Biochemist: The target is a CSD domain-containing protein from Pedobacter.

Target sequence: MPRGTVKWYNPSRGFGFICPEDGTEFVFADCEKVVGHQKELKEGIEVDYQVLNLKNGKQAVEIKMLNRN

Starting nanobody, numbered sequentially along the chain: QVQLVESGGGLVQPGGSLRLSCVASGFSFSTNENSFMGWFRQAPGKEREGLSLIDTDTGAVTSYSDSVKGRFTISRDNAKNTVYLQMNSLKPEDTAVYYCVAIISIRGSWTLYWGQGTQVTVSS

Structural biologist: The structures are computed, and every verdict rests on predicted interface scores, not measured affinities.

Biochemist: How does the first candidate, W110F in CDR3, fare?

Structural biologist: It is about level by the score, so the start remains the baseline. Phenylalanine keeps tryptophan's contacts with target F15 and F28 and adds one with target D30. A smaller aromatic ring seems sufficient in this setting.

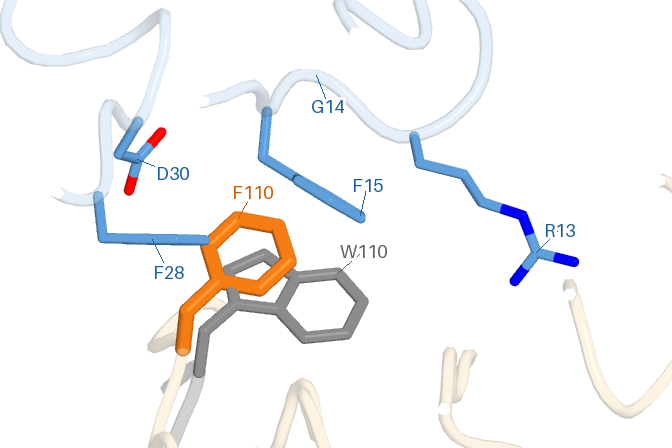
W110F near target F15, F28 and D30, with the old side chain gray, the new one orange and target residues blue. In every panel, a dashed line is a polar contact in that particular model; the description keeps to bonds found in a majority of the models.

Biochemist: What about F36K + D55S, in CDR1 and CDR2?

Structural biologist: The pair is computed to be strongly unfavorable. In the baseline, F36 rests against target R13 and F15, and D55 forms a salt bridge with that arginine. The candidate cannot be placed reliably, but removing an acid while adding a positive charge beside an arginine is a plausible cause.

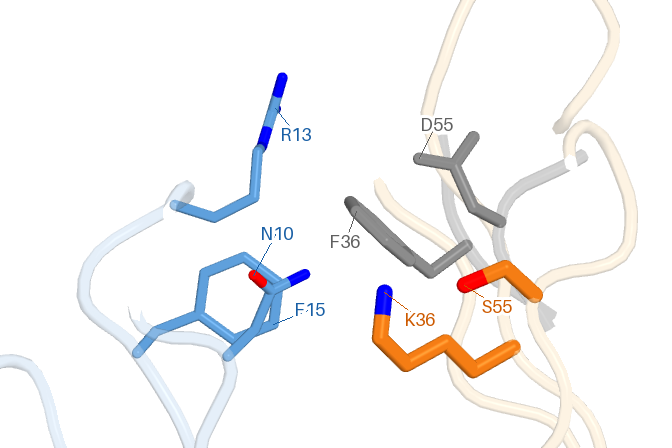
F36K + D55S with target N10, R13 and F15.

Biochemist: And T111A in CDR3?

Structural biologist: It is computed to be roughly neutral and is not kept. Either side chain only grazes target N56. Binder R48 gains a salt bridge with target E25, without evident benefit.

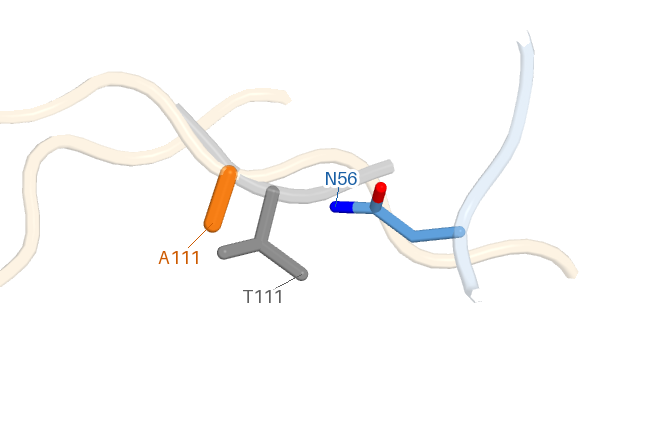
T111A beside target N56.

Biochemist: What comes of S35V + S105R, in CDR1 and CDR3?

Structural biologist: This candidate is predicted to bind more tightly and becomes the baseline. Position 35 has no lasting target contact either way, while R105, unlike serine, brushes target R13. That arginine also gains hydrogen bonds, one with the backbone of binder E33 and one through its own backbone with binder W110. The loops may settle better around it, though neither change can be credited alone.

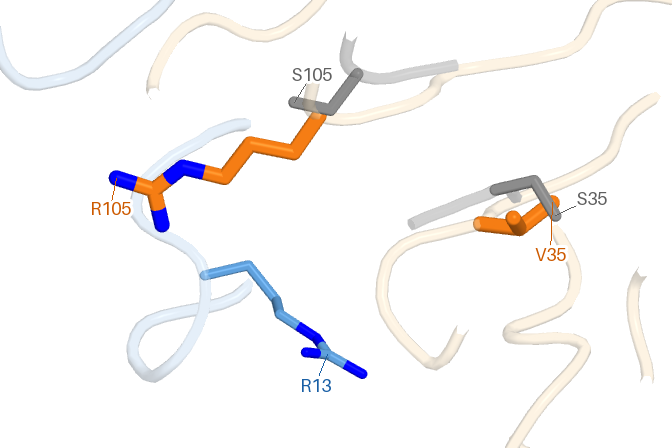
S35V + S105R with target R13.

Biochemist: How does R107G + W110F, both in CDR3, compare?

Structural biologist: It is inferior by the score. Neither residue at 107 holds a target contact. F110 lies against target F15, F28 and D30 but lacks the ring NH that could bond to the backbone of target R13. Hydrogen bonds from binder N34 to target R13 and from binder W114 to target N56 also disappear. Tryptophan may matter more now, or glycine may loosen the loop.

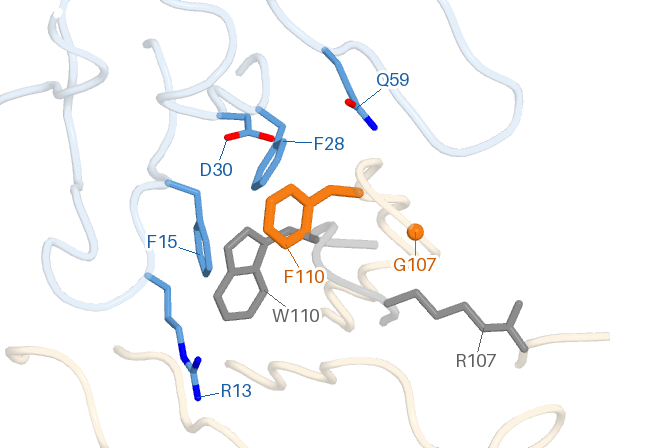
R107G + W110F with target R13, F15, F28 and D30.

Biochemist: What happens with F36Y + T111A?

Structural biologist: Predicted binding is much weaker. Y36 still touches target R13 and F15 and adds hydrogen bonds to target N10 and R13, while A111 loses a faint contact with target N56. Since T111A is neutral on the starting design, suspicion falls on tyrosine, whose hydroxyl may cost more to accommodate than its bonds repay.

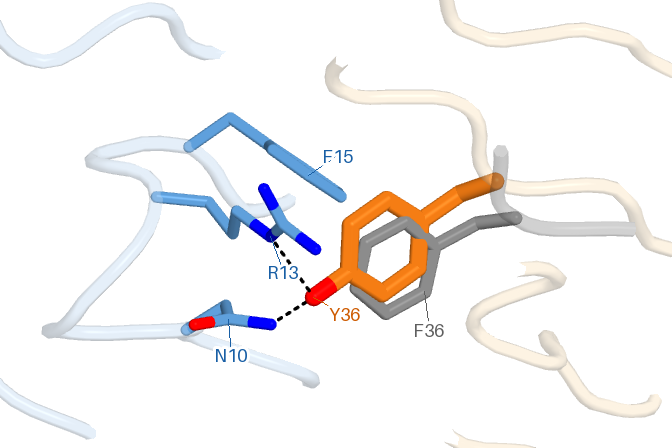
F36Y among target N10, R13 and F15.

Biochemist: And F36V alone?

Structural biologist: That change is computed to be favorable and joins the baseline. Valine touches target R13 and F15 just as phenylalanine does, so the contacts do not explain the gain. I infer that a compact nonpolar side chain fits more comfortably here.

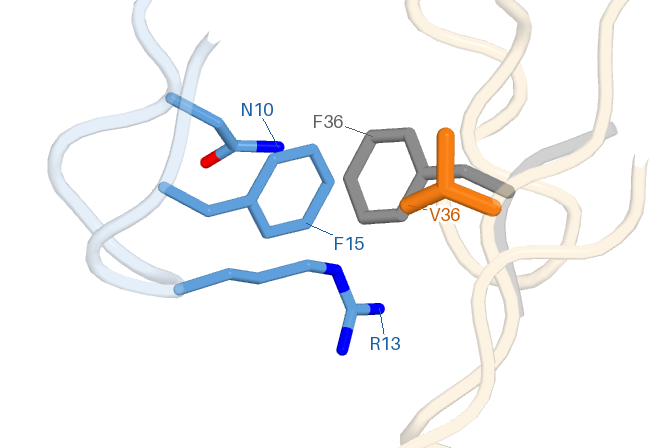
F36V among target N10, R13 and F15.

Biochemist: Where does N34Y + W110M land?

Structural biologist: It is predicted to bind more weakly. In CDR1, Y34 turns a glancing contact with target R13 into packing and a bond to its backbone, and binder D57 gains a salt bridge there. However, M110 keeps target F15 and F28 while losing R13, binder E33 loses its bond to R13, and binder L112 leaves target F17. The losses apparently outweigh the gains.

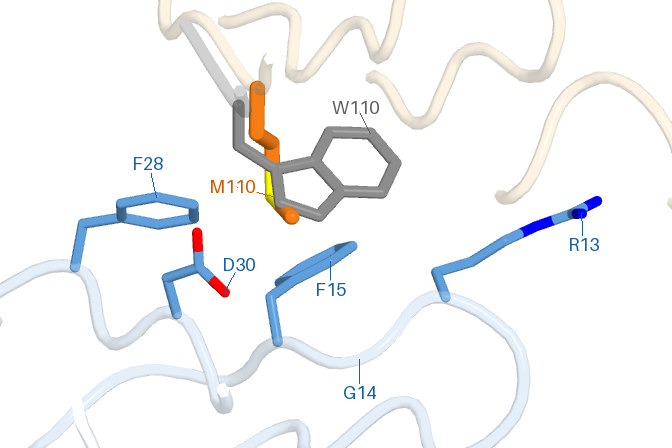
W110M with target R13, F15, F28 and D30.

Biochemist: What about E33K + N34D in CDR1?

Structural biologist: The pair is superior by the score and is carried into the baseline. K33 retains the backbone hydrogen bond to target R13, and D34 forms a salt bridge with that arginine, which asparagine hardly reaches. Binder R48 also settles against target E25. An extra acid beside the arginine is an attractive explanation, but the changes are not scored separately.

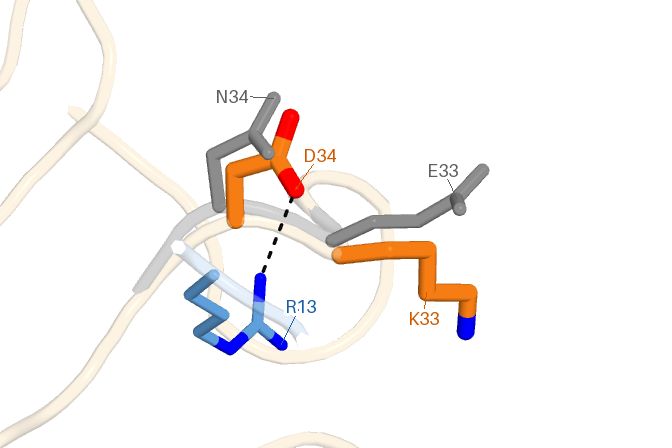
E33K + N34D beside target R13.

Biochemist: How does V36K + I103L do?

Structural biologist: It is far inferior by the score, and its binding arrangement is too uncertain to describe. In the baseline, V36 touches target F15, and I103 in CDR3 nestles against target F15, F17 and F28. Lysine would bring charge to this aromatic patch, and leucine's different branching may also fit poorly.

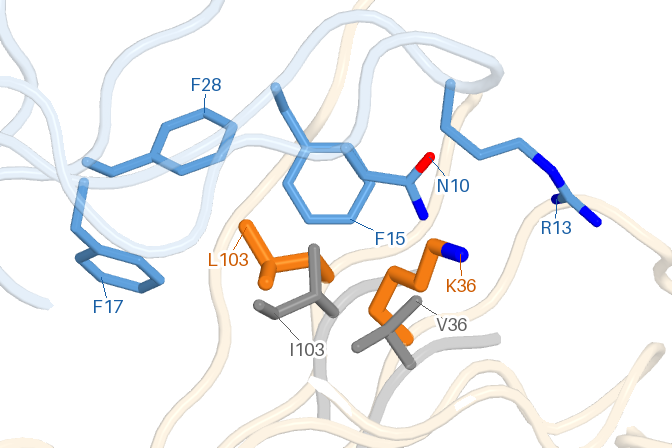
V36K + I103L with target R13, F15, F17 and F28.

Biochemist: And R105Q + W110Y?

Structural biologist: These changes are computed to be unfavorable. Q105 gives up the light touch on target R13. Y110 preserves the bond to that residue's backbone and the contacts with target F15 and F28, but no longer leans on R13. Reduced packing there may matter, although binder V36 picks up contact with the arginine.

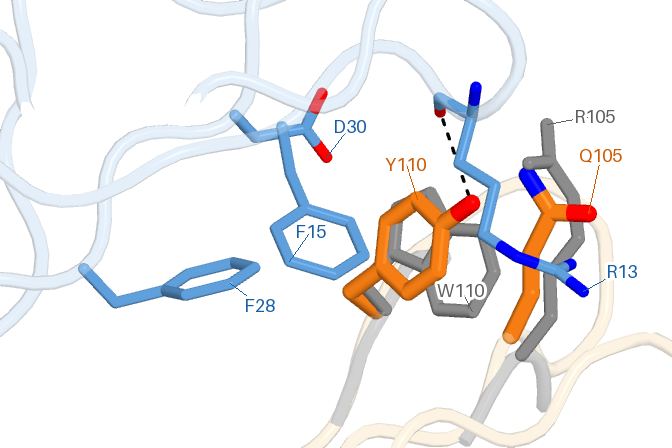
R105Q + W110Y with target R13, F15 and F28.

Biochemist: What does R105Y + L112Y, both in CDR3, do?

Structural biologist: The candidate is predicted to bind much more weakly. Y105 has no stable target contact. Y112 keeps target F28 and the bond to N56, but trades target F17 for the stretch from N56 to K58. Framework E47 also loses target T24 and E25. Tyrosine may be too large for leucine's place, though both changes could contribute.

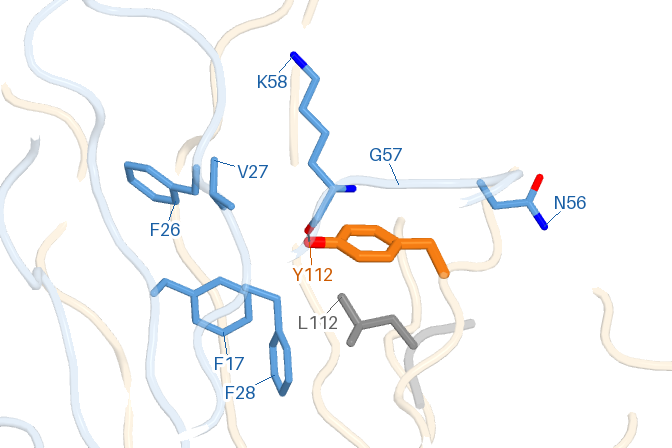
L112Y with target F17, F28, N56, G57 and K58.

Biochemist: How about L53I + T111Q?

Structural biologist: By the score, it is inferior. L53 in CDR2 sits against target W8 and F17, whereas isoleucine meets target N10 instead. Q111 gains hydrogen bonds to target N56 and Q59. The framework contacts shift too, with R48 reaching target F26, Y64 reaching target W8, and E47 leaving target T24 and E25. The new contacts seemingly do not make up for those lost.

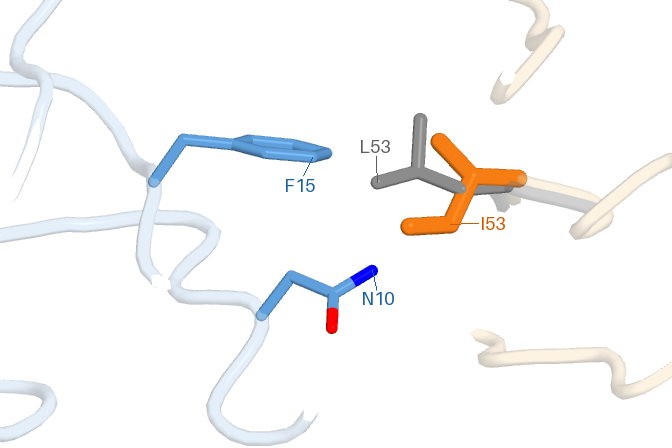
L53I near target N10 and F15, with the old binder laid onto the new pose.

Biochemist: What is the verdict on V36R + I103V?

Structural biologist: It is computed to be highly unfavorable. R36 keeps target F15 and reaches target N10, while the shorter V103 holds target F15 and F28 but loses F17. Positive charge near target R13 and thinner coverage of the aromatic patch could both hurt.

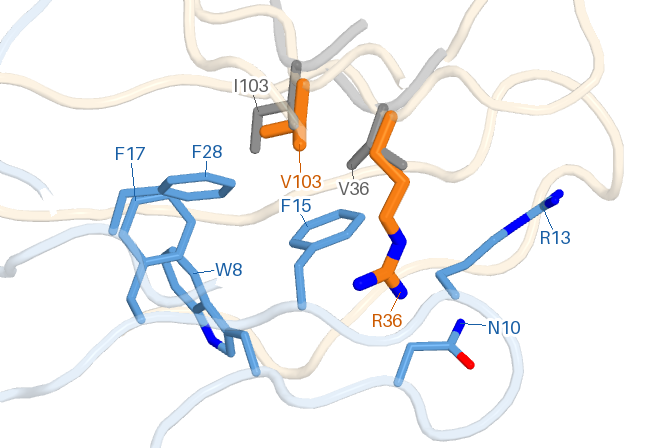
V36R + I103V with target N10, R13, F15, F17 and F28.

Biochemist: And on V36W + L53F?

Structural biologist: Much weaker binding is predicted. W36 spreads beyond target F15 to N10 and R13, while F53 retains target F17 but loses W8. Bulky rings may crowd a surface that smaller aliphatic side chains fit well.

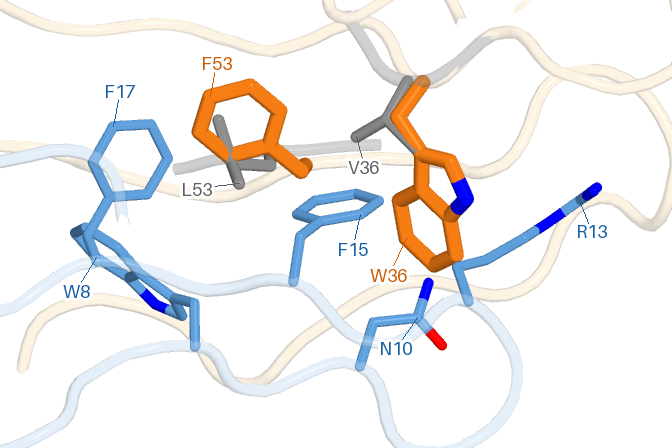
V36W + L53F with target W8, N10, R13, F15 and F17.

Biochemist: What about K33I + T58S, in CDR1 and CDR2?

Structural biologist: This candidate is far inferior by the score. The local contacts do not say why, since I33 keeps the backbone bond to target R13 and position 58 has no steady partner either way. Farther off, binder Y64 engages target W8 and Y9 while binder E47 releases target T24 and E25, suggesting a shifted pose.

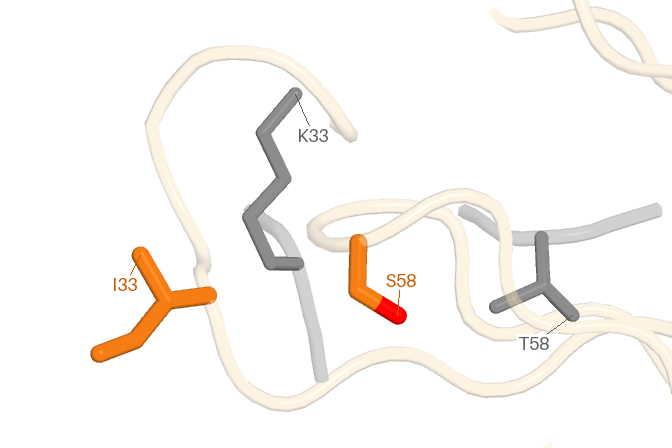
K33I + T58S, with no target residue close enough to be drawn.

Biochemist: How does D55R + L112I fare?

Structural biologist: It is computed to be very unfavorable, and no trustworthy pose emerges. D55R replaces a salt-bridge partner of target R13 with a like charge, which probably repels it. L112I may also disturb leucine's fit against target F17 and F28.

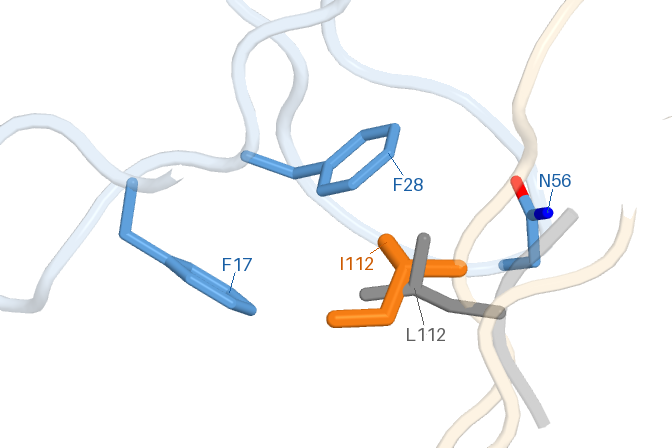
L112I with target F17, F28 and N56.

Biochemist: Which candidate is best overall?

Structural biologist: The one carrying E33K + N34D + S35V + F36V + S105R. It is far superior to the start by the score, and its interface is predicted with confidence.

Its sequence: QVQLVESGGGLVQPGGSLRLSCVASGFSFSTNKDVVMGWFRQAPGKEREGLSLIDTDTGAVTSYSDSVKGRFTISRDNAKNTVYLQMNSLKPEDTAVYYCVAIIRIRGSWTLYWGQGTQVTVSS

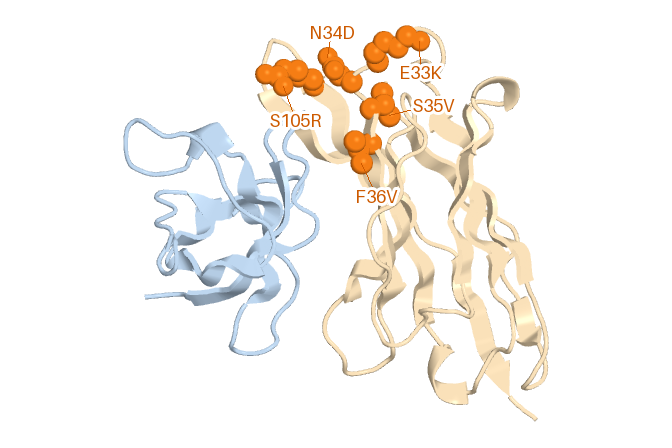
The whole final complex, with the target pale blue, the binder pale orange and side chains that differ from the start as orange spheres.

Biochemist: So what does this target want from a binder?

Structural biologist: The predictions favor well-fitted nonpolar cover for its aromatic face. Binder I103 spans target F15, F17 and F28, L112 covers target F17 and F28, and L53 and framework F40 meet target W8 and F17. Binder position 36 does best with compact valine, the only gain traced to a single change.

They also favor surrounding target R13 with acids at binder positions 34 and 55, a backbone hydrogen bond from 33, and tryptophan at 110, which both packs and donates a hydrogen bond. Around the edges, binder T62 and S63 hold target W8, E47 and R48 meet target E25, and L112 and W114 bond to target N56.

They disfavor positive charge at binder 36 or 55, large rings at 36, 53 or 112, and reshaping I103 or L53, although these warnings come mostly from paired changes. Extra hydrogen bonds do not guarantee tighter predicted binding, so the packing on the aromatic face and the contacts with target R13 are the features to preserve.